# Designing a nanobody against ribosomal protein bL17

The target is large ribosomal subunit protein bL17 from Chloroflexota: MRHRVAGKKLNRSSGHRRALFRNLVSAVIYHERIETTEAKARAVRRHVEKLITLAKRGLAAEKEDPARGVHARRLAAARLNRWVTEPDGTRVDLVRKLFDEIAPRYMDRPGGYTRIIKLGPRKGDAAPMAILELVEE

The starting binder is a nanobody (VHH) of 117 residues: QVQLQESGGGLVQPGGSLRLSCAASGSISSFFLVGWYRQAPGKQRELVAAITSSDNIYYADSVKGRFTISRDNAKNTVYLQMNSLKPEDTAVYYCTALPYKTPRDYWGQGTQVTVSS

Structure prediction before any mutation:
Amino acid sequence: MRHRVAGKKLNRSSGHRRALFRNLVSAVIYHERIETTEAKARAVRRHVEKLITLAKRGLAAEKEDPARGVHARRLAAARLNRWVTEPDGTRVDLVRKLFDEIAPRYMDRPGGYTRIIKLGPRKGDAAPMAILELVEE
Amino acid sequence: QVQLQESGGGLVQPGGSLRLSCAASGSISSFFLVGWYRQAPGKQRELVAAITSSDNIYYADSVKGRFTISRDNAKNTVYLQMNSLKPEDTAVYYCTALPYKTPRDYWGQGTQVTVSS
């Protein structure tokens, strides 16, 4: 008998799920807003907000000890695609963007760095779609 | 900075039509989303129609089949054709443009649409 919901498939989906979240989280860091399914937007939002918190804490801690800033950047790099190549060939370092551009916007905000805007069903498969985006500050 | 100016609102009988226009002071072809929101008195602002950068078009269920969003990138203008208008369509309609990479949304001043006998 084939166990389609058995633990082996759940374990493999955990590794596949981490790769999915890495790509979607990286897209949010790069684009600052994405169009995706409502389910994926909710699942990815937690990871994006944890990354921003990690970067904020690293930025604060490195003022006292530079090694703590390096450590925070290494932890963030484990959760992101490091580089995005733009159409003109320019490479964007997403860890540097997270720490140098994004997290500084939110130093005085305790949380809630993202929001979800429901779009409704797309044509074709009628999947419920949403925007996941960084909030203005 | 991009400025958005709506026009075409007004008073119309139930079953009537209006065409809203939104003129942008800059290019709209590169925005993540251009679209229309509305807000009736005492209610939260709701998405009416949108065109995303993936060329997907979205409509609220309440307007699907009656409203058509379009854009003219050469004129930097977004349109909302509203047919078969109902009293529940009464609201202030806002043009919206959401850029990439800067989570600053651009909103027009709004145009009143009133559907009443």

The site centers on the target's strand residues R33 to E35, with L119, M129 and I131 on nearby strands. It extends to helix residues Y30 and H31, to E86, and to the chain's end from E133 to E136. Residues are numbered sequentially along each chain, without an antibody numbering scheme.

None of these binders has been made or assayed, so all structures and binding effects are predictions. Each design is compared with the baseline, the best design so far. Mutations always refer to the binder.

## CDR2 and CDR3 around the target's H31 and E35

What does N56Y do in CDR2? It scores far below the baseline. The binder's N56 hydrogen-bonds to the target's E35, whereas the tyrosine variant cannot be placed with confidence. A short amide probably reaches this carboxylate more easily than a bulky ring does.

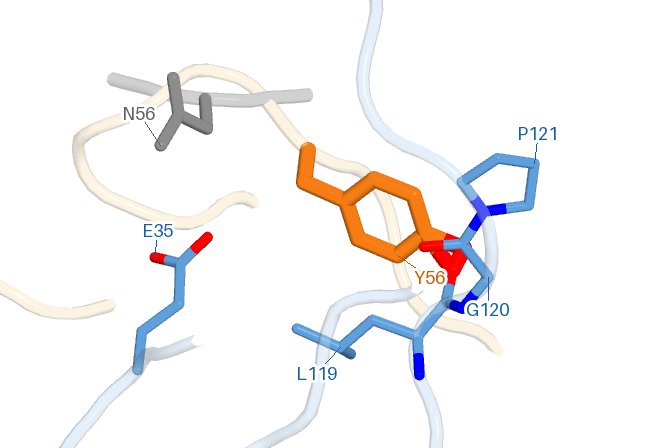
N56Y is shown near the target's E35 and L119, with the old side chain gray, the new one orange and target residues blue. Throughout, dashed lines are the polar contacts of just the one model drawn; the text counts only contacts that most of the models share.

How does Y100N fare in CDR3? It is predicted to destabilize the complex. The binder's Y100 rests against the target's H31, but asparagine only grazes H31 and R33. The smaller side chain seems unable to replace the ring's broad surface.

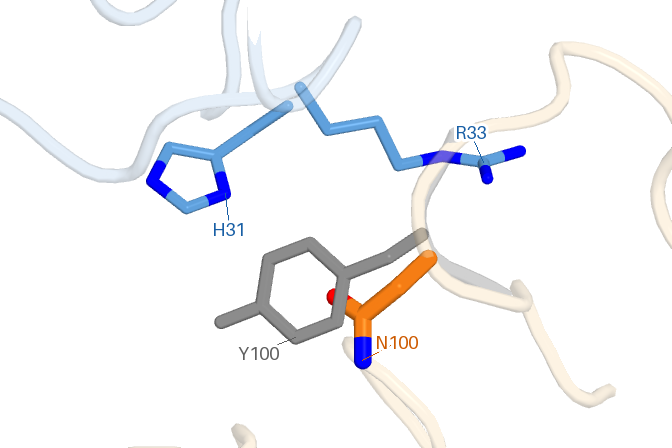
Y100N is shown with the target's H31 and R33.

What happens with Y58W in CDR2? The design scores far below the baseline. The binder's Y58 hydrogen-bonds to the target's E35 and packs against E35, L119, R122 and M129. Tryptophan, which gives no reliable pose, remains aromatic but is larger and lacks the hydroxyl.

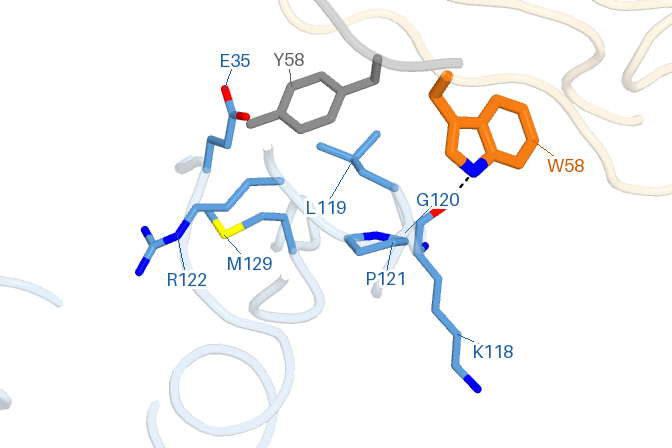
Y58W is shown among the target's E35, L119, R122 and M129.

And Y58D? A large destabilization is predicted, with no dependable binding geometry. Aspartate gives up the ring's packing and would bring a negative charge toward the target's E35, where tyrosine offers a hydrogen bond.

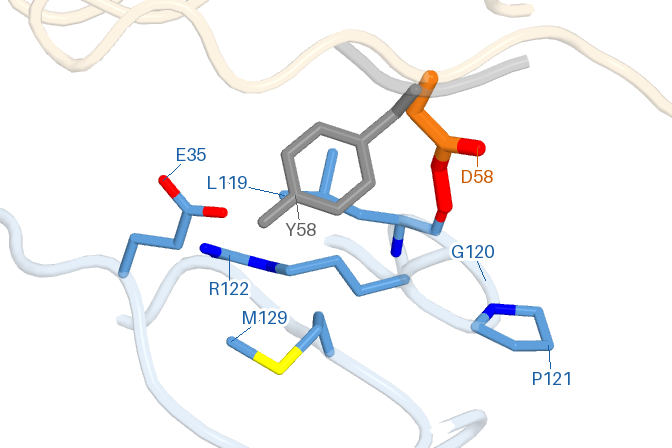
Y58D is shown with the target's E35, L119, R122 and M129.

How does Y58L compare with the baseline? It too scores far below, and its placement is uncertain. Leucine could suit the target's nonpolar L119 and M129, but it cannot hydrogen-bond to E35. The position appears to need both tyrosine's shape and its polar tip.

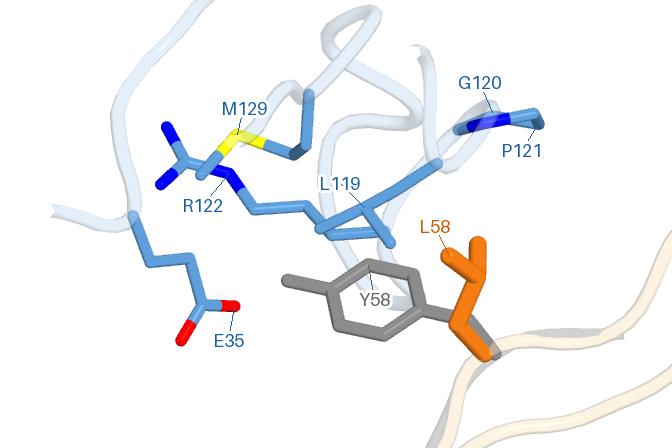
Y58L, laid onto the baseline's pose, is shown near the target's E35, L119 and M129.

## CDR3 and CDR1 near the target's Y30, R33 and I131

What follows from K101T in CDR3? The mutation is predicted to destabilize the complex strongly. The binder's K101 lies against the target's Y30 and forms a salt bridge with E86, while the threonine variant has no convincing pose. Threonine lacks both the reach and the charge that those contacts probably require.

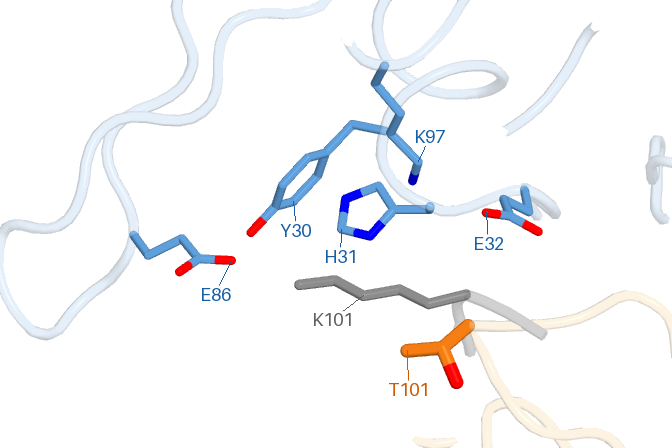
K101T, overlaid on the baseline's pose, is shown with the target's Y30, H31 and E86.

Where does Y100I land? It scores far below the baseline. Tyrosine's contact with the target's H31 gives way to an unresolved binding mode. Isoleucine is hydrophobic, but its branched shape may be a poor substitute for a flat ring.

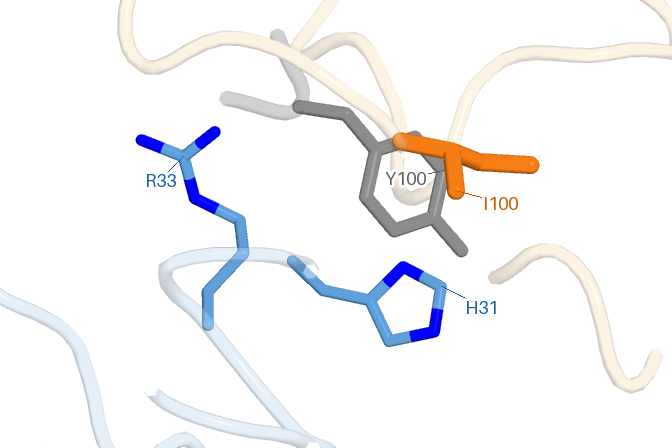
Y100I is shown beside the target's H31 and R33.

What is the effect of L33I in CDR1? The design scores below the baseline. The binder's L33 only brushes the target's L119 and I131, yet the isoleucine variant cannot be positioned reliably. Such light contacts do not explain the loss, though branching closer to the backbone might disturb the loop.

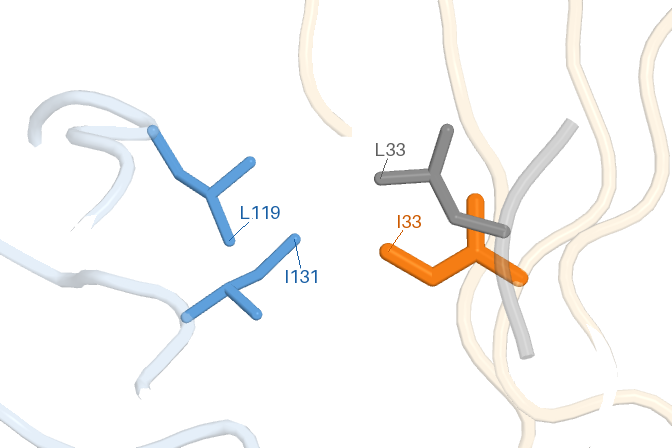
L33I is shown near the target's L119 and I131.

How does Y100L do? The prediction is a much less stable complex, with no trustworthy pose. Leucine branches farther out than isoleucine, but it likewise offers no ring to lay against the target's H31.

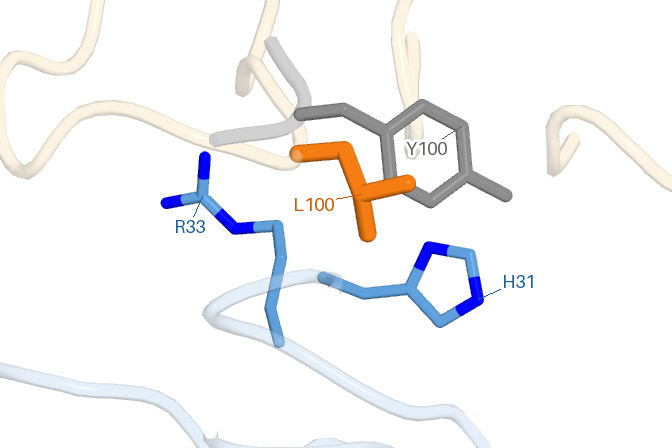
Y100L, superimposed on the baseline's pose, is shown with the target's H31 and R33.

What about L98I in CDR3? It scores far below the baseline. The binder's L98 packs against the target's R33, and with isoleucine the arrangement becomes uncertain. The two side chains are equal in size, so a branch next to the backbone may be the difficulty.

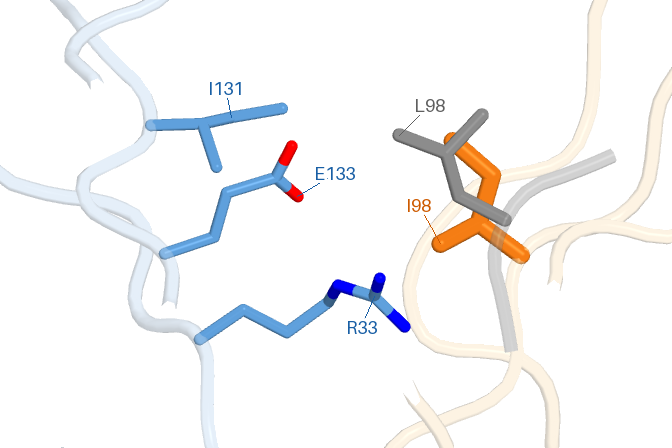
L98I is shown with the target's R33, I131 and E133.

What does Y100M bring? It is predicted to destabilize the complex greatly. Even flexible methionine yields no credible pose to replace tyrosine's fit against the target's H31. All three nonpolar replacements fare worse than asparagine, so hydrophobicity alone seems not to be what this position needs.

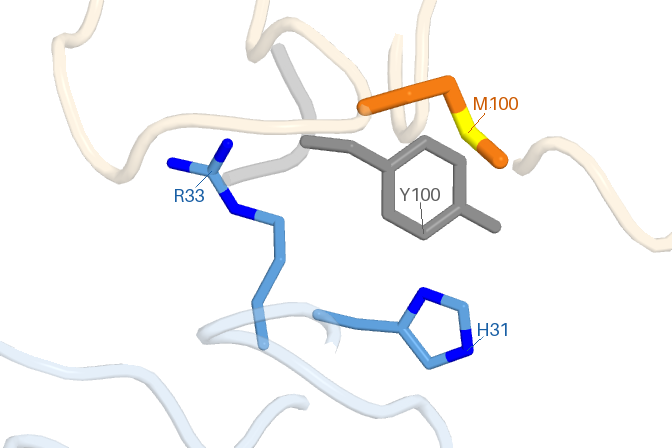
Y100M is shown next to the target's H31 and R33.

## CDR3 around the target's R33 and E136

How does R104K in CDR3 change things? It scores far above the baseline and is carried forward. The binder's R104 packs against the target's E136, whereas K104 makes a backbone hydrogen bond to the target's R33. The binder's T102 and P103 also gain backbone hydrogen bonds to R33, and P103 now packs against the target's R105. Since the charge is unchanged, the gain plausibly comes from the slimmer lysine letting the loop settle around R33.

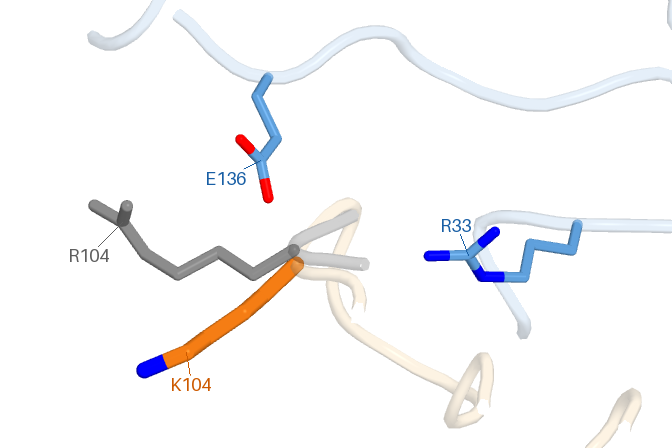
R104K is shown with the target's R33 and E136.

What does K101N do on this new baseline? A large loss of stability is predicted. The binder's K101 now hydrogen-bonds to the target's Y30 and, backbone to backbone, to H31, while keeping its Y30 packing and E86 salt bridge. The asparagine variant has no well-defined pose. Like threonine, it is probably too short and lacks the positive charge.

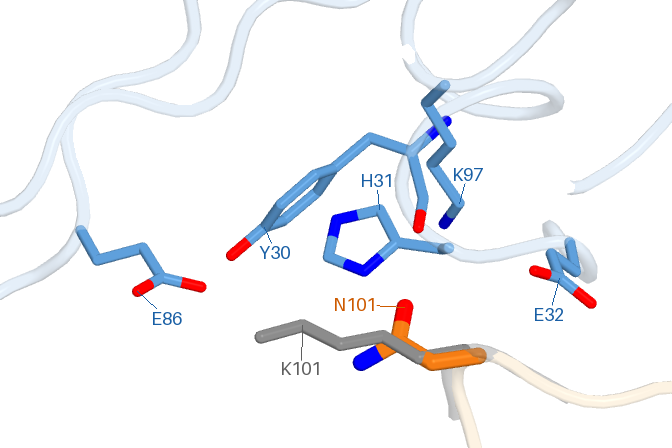
K101N is shown near the target's Y30, H31 and E86.

And D105S, also in CDR3? It is predicted to stabilize the complex and becomes the baseline, joining R104K. The binder's D105 forms a salt bridge with the target's R33 and a backbone hydrogen bond to E136, but it also sits close to the negative E133. Serine only skims R33 and E136. Removing the repulsion may be worth more than the lost bonds.

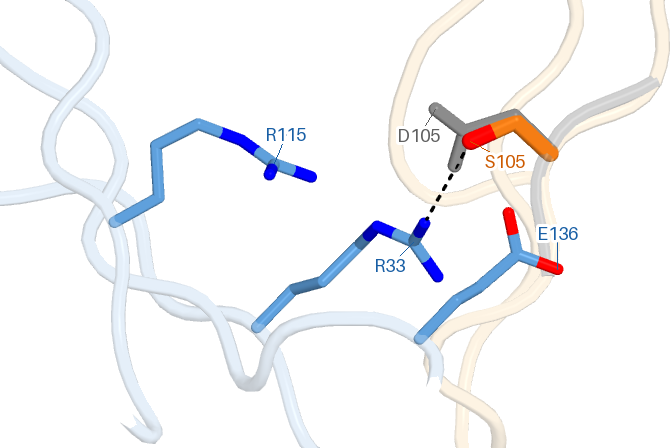
D105S is shown with the target's R33, R115 and E136.

What comes of K104W? It scores far below the baseline. Tryptophan keeps lysine's backbone hydrogen bond to the target's R33, so the contacts do not account for the drop. Its bulk, or the loss of positive charge near the target's acidic end, could be responsible.

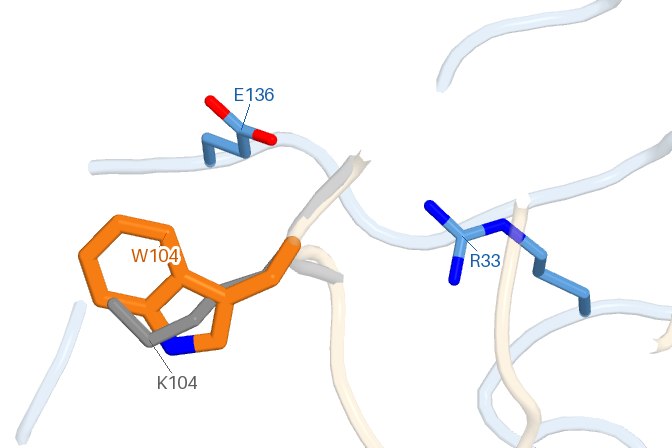
K104W is shown beside the target's R33 and E136.

## CDR2 at the target's L119

How does Y58V fare? It is predicted to destabilize the complex severely. Valine still packs against the target's L119, but it loses tyrosine's hydrogen bond to E35 and the packing against E35, R122 and M129. A small nonpolar side chain apparently does only a fraction of tyrosine's work.

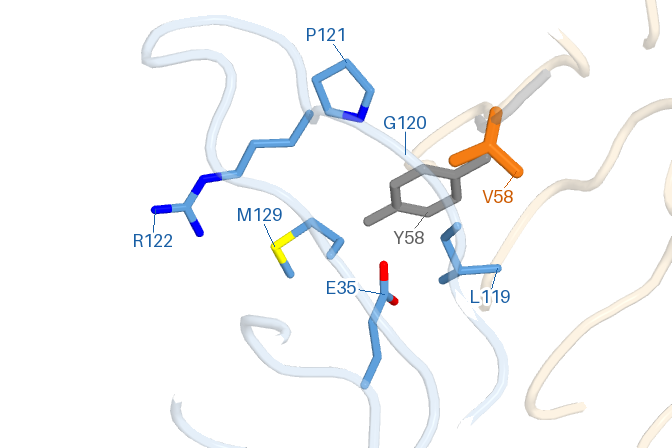
Y58V is shown among the target's E35, L119, R122 and M129.

## CDR3 near the target's E133

What happens with L98K? The design scores above the baseline and replaces it. Lysine keeps leucine's packing against the target's R33 and adds a salt bridge with E133. It also puts a positive charge near R33, but the new pairing seems to outweigh that cost. Unlike isoleucine, lysine has no branch next to the backbone.

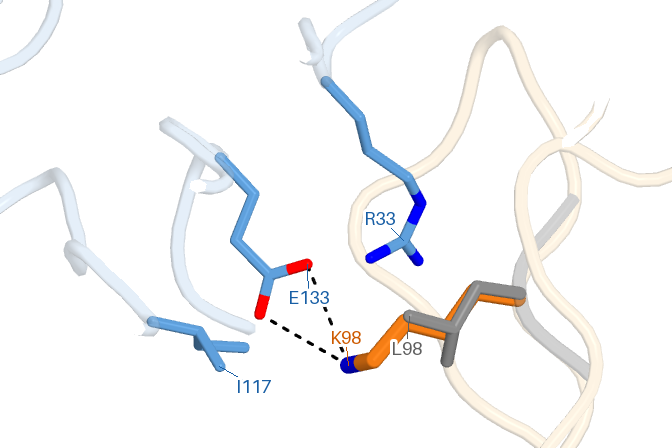
L98K is shown with the target's R33, I117 and E133.

What difference does S105T make? It scores about level with the baseline, so serine stays. The binder's S105 has only faint contact with the target's R33 and E136, while threonine makes a backbone hydrogen bond to E136. That bond brings no clear predicted benefit, and either small, neutral side chain seems acceptable.

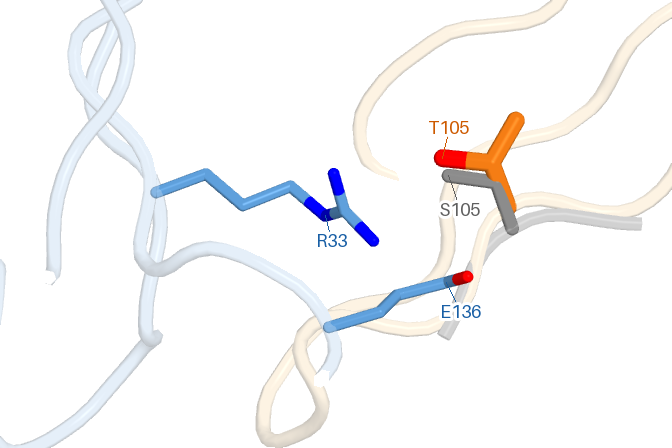
S105T is shown near the target's R33 and E136.

## The whole interface

The best design carries L98K, R104K and D105S, all in CDR3. It scores far above the starting nanobody, and its interface is predicted with confidence.

Its sequence is: QVQLQESGGGLVQPGGSLRLSCAASGSISSFFLVGWYRQAPGKQRELVAAITSSDNIYYADSVKGRFTISRDNAKNTVYLQMNSLKPEDTAVYYCTAKPYKTPKSYWGQGTQVTVSS

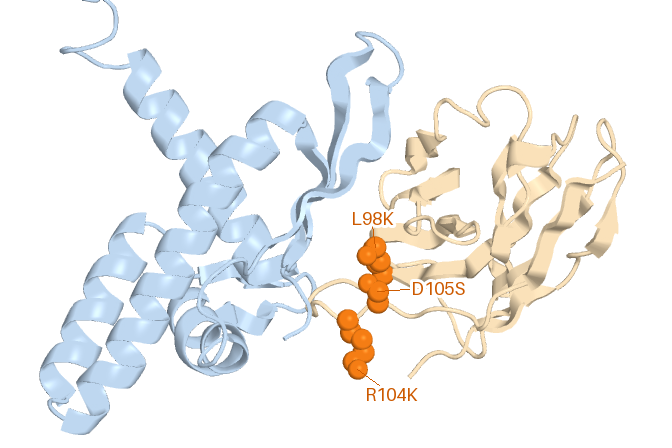
The final complex is shown with the target pale blue, the binder pale orange and the side chains that differ from the start as orange spheres.

## What this target wants from a binder

Around the target's E35, the predictions favor hydrogen bonds from the binder's T52, N56 and Y58, with the Y58 ring also covering the target's L119 and M129. The binder's F32 packs against the target's R33 to E35 and I131, although neither F32 nor T52 is varied here.

In CDR3, they favor tyrosine at 100 against the target's H31, and long, positive lysines at 101 and 98 to reach the target's E86 and E133. Lysine is also preferred at 104, where it accompanies a loop that holds the target's R33 through backbone hydrogen bonds from binder residues 99, 102, 103 and 104. Binder position 105 does best small and neutral.

The predictions argue against an acid at binder position 105, bulky rings at 56 or 104, short neutral side chains at 101, and every tried replacement of Y58 or Y100. Even swapping leucine for isoleucine, at binder position 33 or 98, is predicted to destabilize the complex.